User: A tyrosine on one of the target's helices lies against a tryptophan from my 87-residue minibinder. The target is a hemerythrin HHE cation binding domain-containing protein from Sphingomonas.

Target sequence: MSGVPAEHDDLRRRMARFLPLMDSTGHASGVLLRERLEFSRLFQTHSQEEQRAVVARAAAEPGFAPTAAAYRDQLDRLRADYSAHIAHWPPAAIGTDPAGYRAAVVTLQRRFHDLLAWEERHLL

Starting binder: MKKLTKEERRKEAAKELAEWPGPMYGLELAQFSLAEKEGIPVSITREEIERAADEVAEENAGKNPEFAEDIKEAFYESFDKTLEKYR

Co-folded model of the target and the binder:
């Protein structure tokens, strides 16, 4: 497995600061959109590395196959939900319904926290 | 594992690699352009968009540079569709 503790800390730190950032800079600001993009890049890099390691371990260790399948399923679902979330919230929609966007962000962040905790329990 | 034709292997690999990183970043970068049109000070250039497409393709192609082109195509397809949807 890759440098999971430091990467998980980074993802959690970015999630924790996103809500205050949203409250302080306006809900459709350029700063907010850039922070969202940076989180997306960090998550993709992390999840791609993790996915490679999970596949390699399952190939070497048949008993790991159910855990690898559970990881893949959770990751695929979260990626789909994240893409749908971004598609649903273009800048105009955020501006029209900032409270709704905030609630959606909170809900999505719980999904990310759940995945990170799952990884810490099952992949380390 | 059954042998796949070259075309079938390319389609399967492109599908897996293009399903998320290419389309997702294309969508996000298009939203910067939409924000700029609405007067939000994001200041994004064509060069920045093209660099992002190159970077997502390189970062996600792994050891198969031919997949980089498939990811980049998915990026621009998503980018263009997003702009068209909200014009």
């Amino acid at each position: 497995m890759s440098g999971v503790p430091a990467e998980h800390d980074d993802l959690r730190r970015r999630m924790a600061r996103f809500l205050p950032l949203m409250d302080s800079t306006g809900h459709a600001s350029g700063v907010l959109l850039r922070e969202r993009l940076e989180f997306s890049r960090l998550f993709q890099t992390h999840s791609q590395e993790e996915q490679r390691a999970v596949v390699a371990r399952a190939a070497a260790e048949p008993g790991f196959a159910p855990t690898a399948a559970a990881y893949r399923d959770q990751l695929d679902r979260l990626r789909a939900d994240y893409s749908a979330h971004i598609a649903h919230w273009p800048p105009a929609a955020i501006g029209t319904d900032p409270a709704g966007y905030r609630a959606a962000v909170v809900t999505l962040q719980r999904r990310f926290h759940d995945l990170l905790a799952w990884e810490e329990r099952h992949l380390l | 594992m059954k042998k796949l034709t070259k075309e079938e292997r390319r389609k399967e690999a492109a599908k897996e690699l293009a399903e998320w990183p290419g389309p997702m970043y294309g969508l996000e970068l298009a939203q910067f352009s939409l924000a700029e049109k609405e007067g939000i000070p994001v200041s994004i250039t064509r060069e920045e968009i093209e660099r992002a497409a190159d970077e997502v393709a390189e970062e996600n192609a792994g050891k198969n540079p031919e997949f980089a082109e498939d990811i980049k195509e998915a990026f621009y397809e998503s980018f263009d569709k997003t702009l068209e949807k909200y014009r």

How do the two fit together?

Expert: That tyrosine is target Y82, and its partner is binder W20. The binder's first helix lies across a mostly helical site, while its second brings glutamates up to target R34 and R41. All structures and binding effects here are computed predictions, with no laboratory measurement behind them. Each variant is compared with the working design, meaning the best so far, initially your starting binder.

User: What does W20E/I40L do?

Expert: W20 rests against target F43, Q44, R79 and Y82 and hydrogen-bonds to S83 and the R79 backbone. I40, in a binder loop, touches target A28 and S29. The variant is predicted to bind far more weakly. E20 holds no steady contact, and L40 meets target P91 and A92 instead. A charged side chain probably suits the tryptophan's partly aromatic surroundings poorly, though either mutation could contribute.

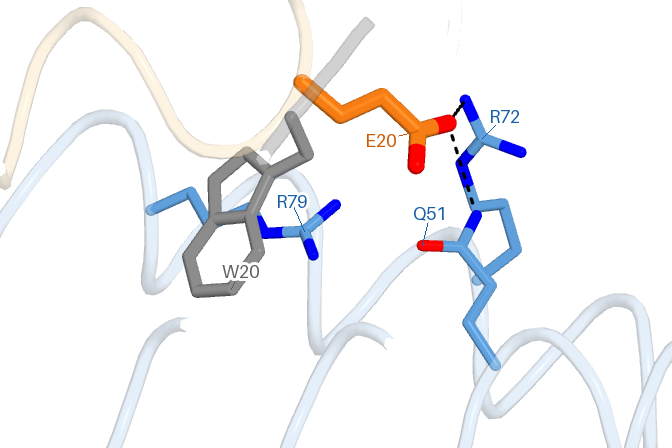
W20E near target Q51, R72 and R79, with the old binder laid onto the new pose, the old side chain gray, the new one orange and target residues blue. Dashes in these pictures mark polar contacts in a single prediction; a bond that most other predictions lack is treated as absent in the text.

User: What about M24R/Y25A?

Expert: Both first-helix residues touch target S40, and Y25 also meets target R41. The modelled interface deteriorates sharply, leaving no reliable placement for the binder. Adding positive charge near an arginine-rich surface and removing a large ring are both possible causes.

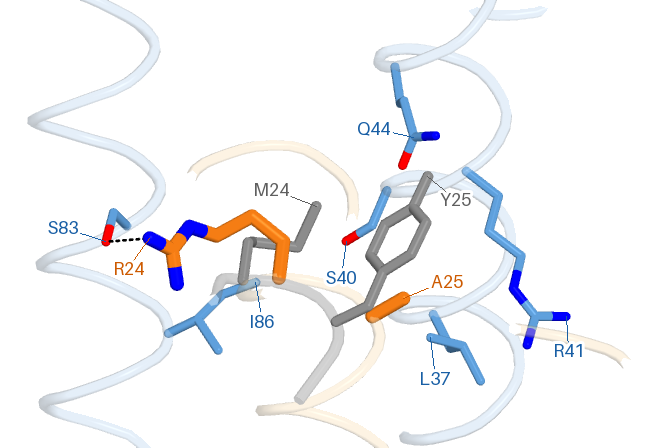
M24R/Y25A with target L37, S40, R41 and S83.

User: And E28D/Y86N?

Expert: E28, on the first helix, forms a salt bridge with target R36, hydrogen-bonds to S40 and touches L37 and I86. Binder Y86, on the third helix, contacts target P90. Predicted binding is much weaker, and no dependable pose emerges. There are thus no contacts to show which shortened side chain is responsible.

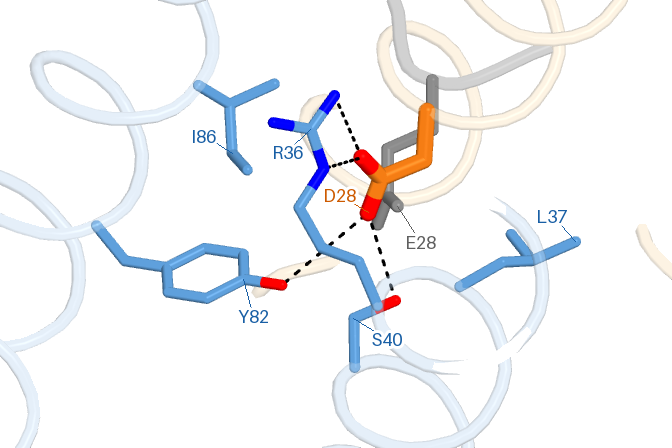
E28D among target R36, L37, S40 and I86.

User: How does L17I/Y25M fare?

Expert: L17, on the first helix, has no steady partner, while Y25 lies against target S40 and R41. This variant is predicted to bind more tightly and becomes the working design. I17 makes a backbone hydrogen bond with target Q48, M25 touches target L37, and binder M24 moves from target S40 to S83. A flexible methionine may let the helix settle better, but neither mutation can be credited alone.

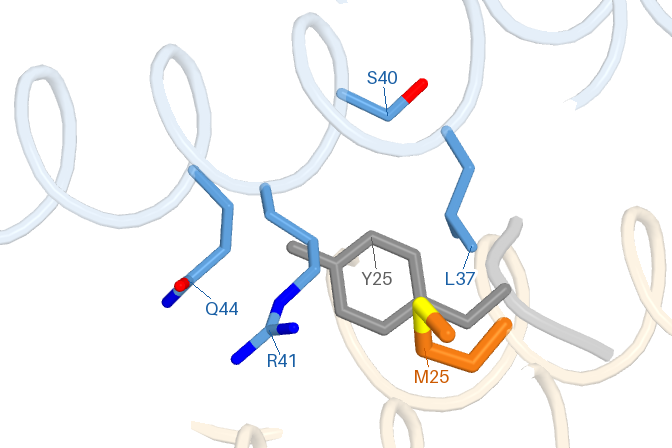
Y25M beside target L37, S40, R41 and Q44.

User: What happens with E28V?

Expert: In the working design, E28 pairs with target R36, hydrogen-bonds to S40 and touches L37. Predicted binding is about the same, so E28 stays. Valine keeps only the L37 contact, while binder F32 gains packing against target L33 and L37. Nonpolar packing may offset the lost polar bonds, which suggests that a missing salt bridge alone would not explain E28D/Y86N.

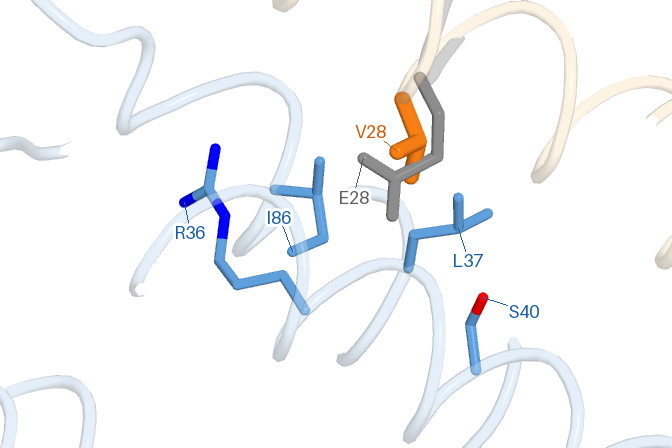
E28V with target R36, L37, S40 and I86.

User: What about W20S?

Expert: W20 still sits among target F43, Q44, R79 and Y82, hydrogen-bonding to R79 and S83. The modelled interface deteriorates greatly, and the binder has no trustworthy pose. Serine can donate a hydrogen bond, but is probably far too small to replace the indole ring's packing.

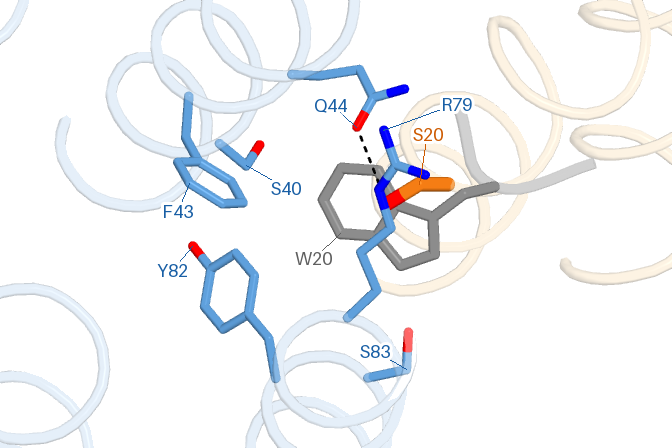
W20S among target F43, Q44, R79, Y82 and S83.

User: And W20I/Q31S?

Expert: W20 occupies that same pocket. Farther along the helix, Q31 hydrogen-bonds to target R36 and the I86 backbone and touches I86 and P90. The pair is predicted to bind more weakly. I20 reaches only target R79, and S31 keeps only the bond to R36. Both smaller side chains cover less of the target, so they may share the cost.

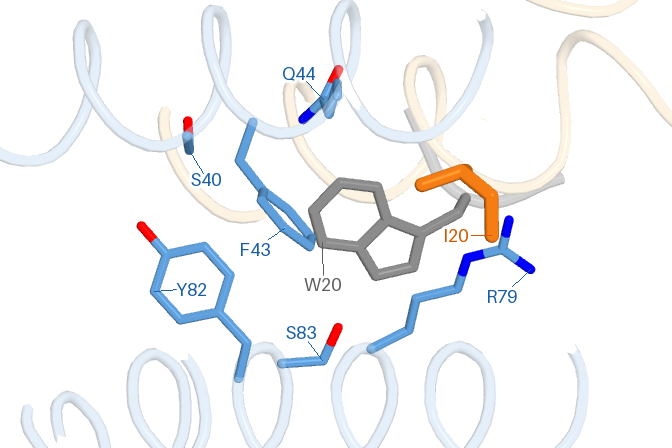
W20I with target F43, Q44, R79 and Y82.

User: What does E59I do?

Expert: E59, on the second helix, touches and hydrogen-bonds to target T45. The modelled interface improves, and the mutation joins L17I/Y25M in the working design. I59 lies against target T45, Q48 and E49, with a backbone hydrogen bond to R52. Elsewhere, binder E16 gains a salt bridge to target R72, while M25 leaves target L37. Isoleucine plausibly fits against the carbon portions of these polar side chains while removing a negative charge near target E49.

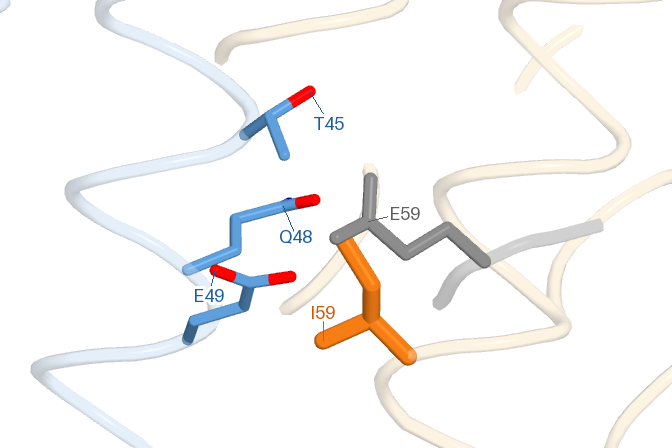
E59I near target T45, Q48 and E49, with the old binder laid onto the new pose.

User: How about L27V/Q31I?

Expert: L27, on the first helix, touches target I86 and A87. Q31 hydrogen-bonds to target R36 and I86 and lies against I86, P90 and P91. Binding is predicted to be weaker. V27 keeps its partners, but I31 retains only P90. Losing glutamine's hydrogen bonds is a plausible cause, although both new residues are also beta-branched, which helices tend to disfavor.

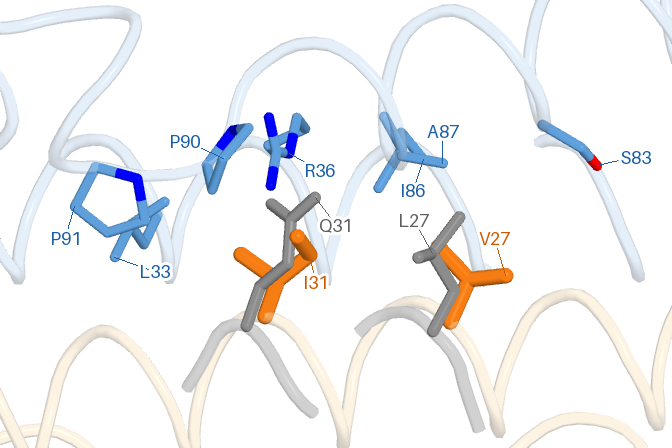
L27V/Q31I with target R36, I86, A87, P90 and P91.

User: What follows from E16K?

Expert: E16, on the first helix, makes the salt bridge with target R72. This variant is predicted to bind much more weakly. K16 finds no stable partner, and the hydrogen bonds from binder I17 to target Q48 and from W20 to the target R79 backbone disappear. Repulsion between lysine and R72 may unsettle this stretch of helix.

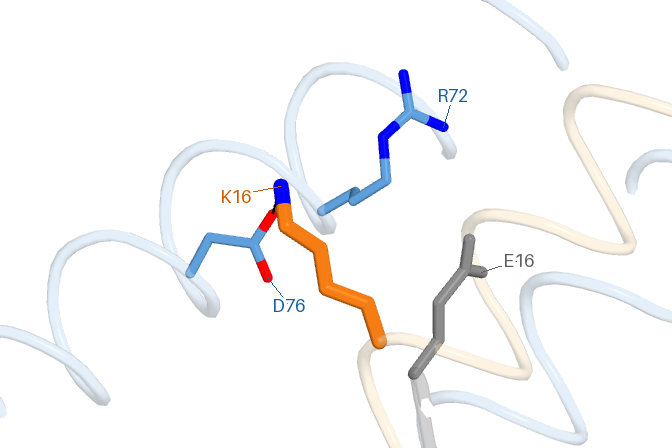
E16K beside target R72 and D76.

User: And L34R/V56M?

Expert: L34, on the first helix, only grazes target P90, and V56, on the second, brushes target Q44 and Q48. The modelled interface deteriorates. The new arginine rests on target P90 and the methionine on target R41 and Q44, but binder M24 loses target Y82 and S83, and I17 loses its hydrogen bond. The longer side chains may gain local contact at the expense of the fit elsewhere.

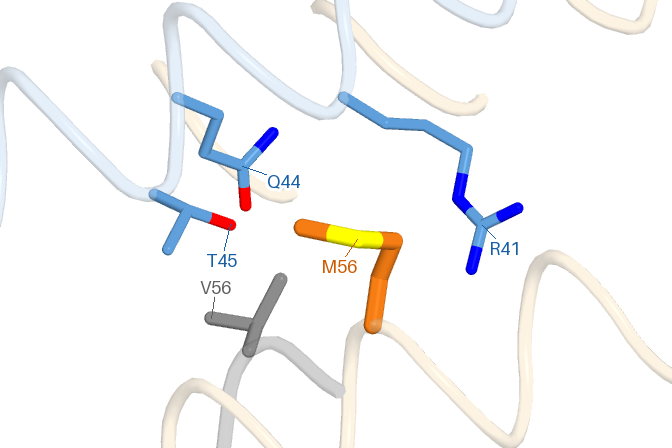
V56M near target R41, Q44 and T45, with the old binder laid onto the new pose.

User: What about F32I/V42I?

Expert: F32, on the first helix, covers target L33, R34 and L37, and loop residue V42 touches target G30. Predicted binding is essentially unchanged, and the pair is not carried forward. I32 has no steady contact, and I42 only skims target G30 and L33. New packing by binder M25 on target L37 and R41, and by binder I44 on target R34, may compensate.

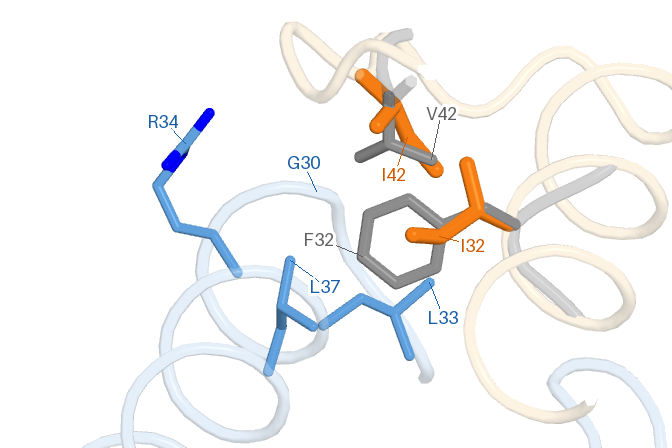
F32I/V42I with target G30, L33, R34 and L37.

User: How does W20Q fare?

Expert: W20 spans the pocket from target F43 and Q44 to R79, Y82 and S83. With glutamine, the design is predicted to bind more weakly. Q20 touches only R79 and reproduces neither hydrogen bond, suggesting that a polar group needs the ring's size and shape to work here.

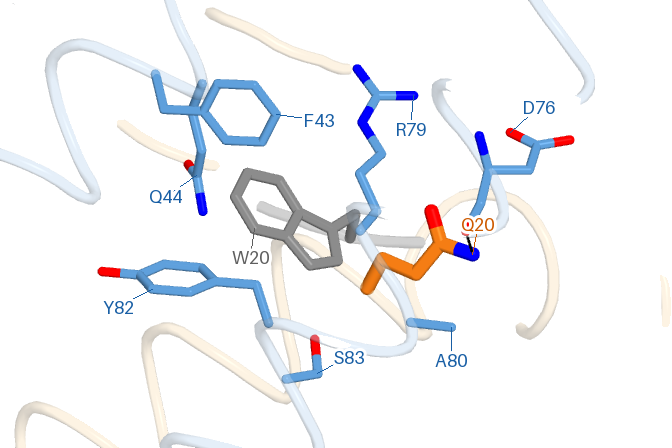
W20Q among target F43, Q44, R79, Y82 and S83.

User: What does I17S do?

Expert: I17 has a backbone hydrogen bond with target Q48. The modelled interface holds about level, and the working design keeps I17. Serine preserves that bond, which apparently depends little on the side chain. Binder E16 loses its salt bridge to target R72 without evident cost, so the E16K result may owe more to the added positive charge than to the broken pair.

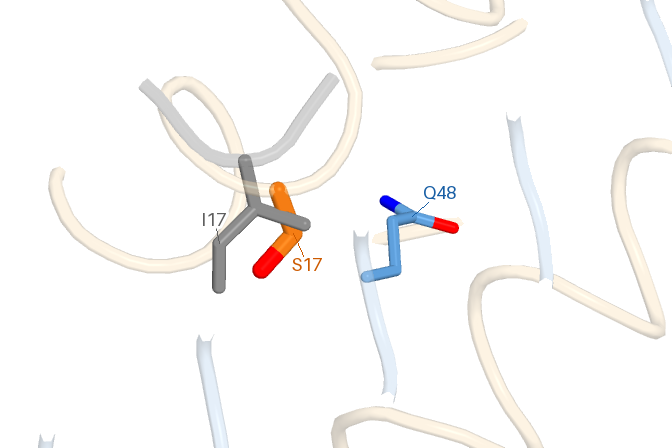
I17S beside target Q48.

User: And W20H?

Expert: The tryptophan packs against target F43, Q44, R79 and Y82 and bonds to R79 and S83. Far weaker binding is predicted for the variant. H20 makes no lasting contact. Although aromatic and able to hydrogen-bond, histidine is probably too small and polar to bridge this pocket.

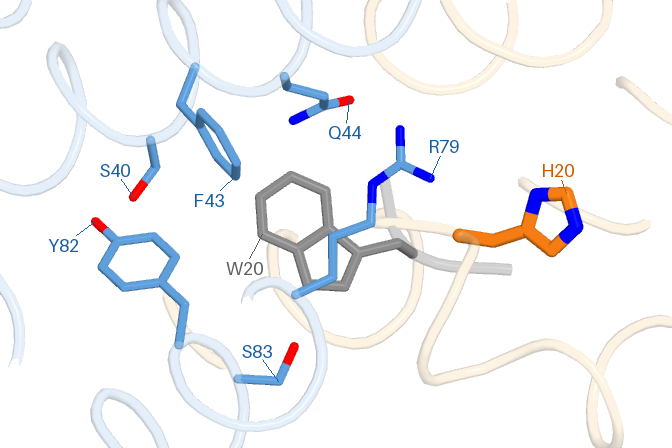
W20H with target F43, Q44, R79, Y82 and S83.

User: What happens with M24S?

Expert: M24, one helical turn from W20, lies against target Y82 and S83. The modelled interface deteriorates severely. The binder shifts, S24 scarcely reaches S83, W20 loses target F43, and E16 and I17 lose their bonds to the target. Methionine's long, uncharged side chain likely helps seat the helix, which would also fit the M24R/Y25A result.

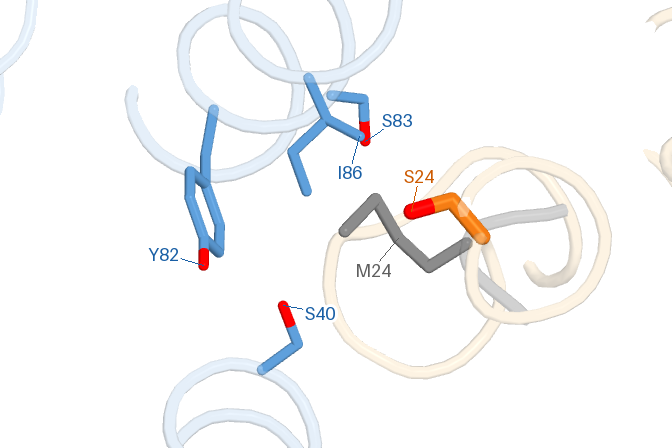
M24S among target S40, Y82, S83 and I86.

User: Which design comes out best overall?

Expert: The one carrying L17I/Y25M/E59I. It is predicted to bind far more tightly than the start, and its interface is modelled with confidence.

Final binder: MKKLTKEERRKEAAKEIAEWPGPMMGLELAQFSLAEKEGIPVSITREEIERAADEVAEINAGKNPEFAEDIKEAFYESFDKTLEKYR

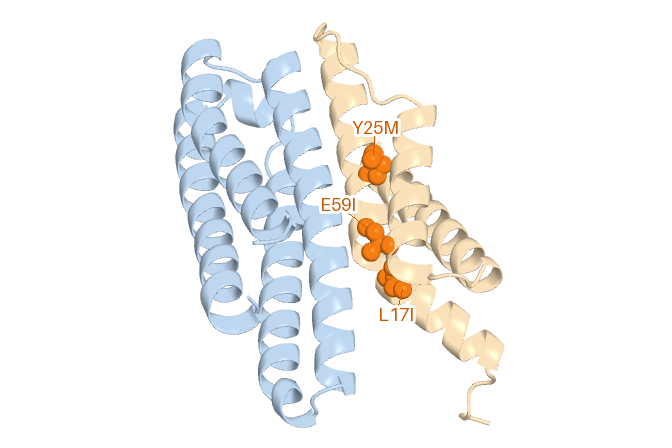
The whole final complex, with the target pale blue, the binder pale orange and the L17I/Y25M/E59I side chains as orange spheres.

User: What does this target want from a binder?

Expert: The predictions favor tryptophan at binder position 20 and methionine at 24, together covering the region around target Y82 and S83. They also favor isoleucine over glutamate at 59, against target T45, Q48 and E49. Paired mutations give less direct support for L27 on target I86 and A87, a hydrogen-bonding glutamine at 31, and I17 together with M25. Binder positions 17, 28, 32 and 42 appear more forgiving, given I17S, E28V and F32I/V42I.

The predictions argue against smaller side chains at binder positions 20 and 24, and against positive charge at 16, where glutamate faces target R72. They also disfavor E28D combined with Y86N, and added bulk at 34 and 56 together, where new contacts come with a poorer fit at M24.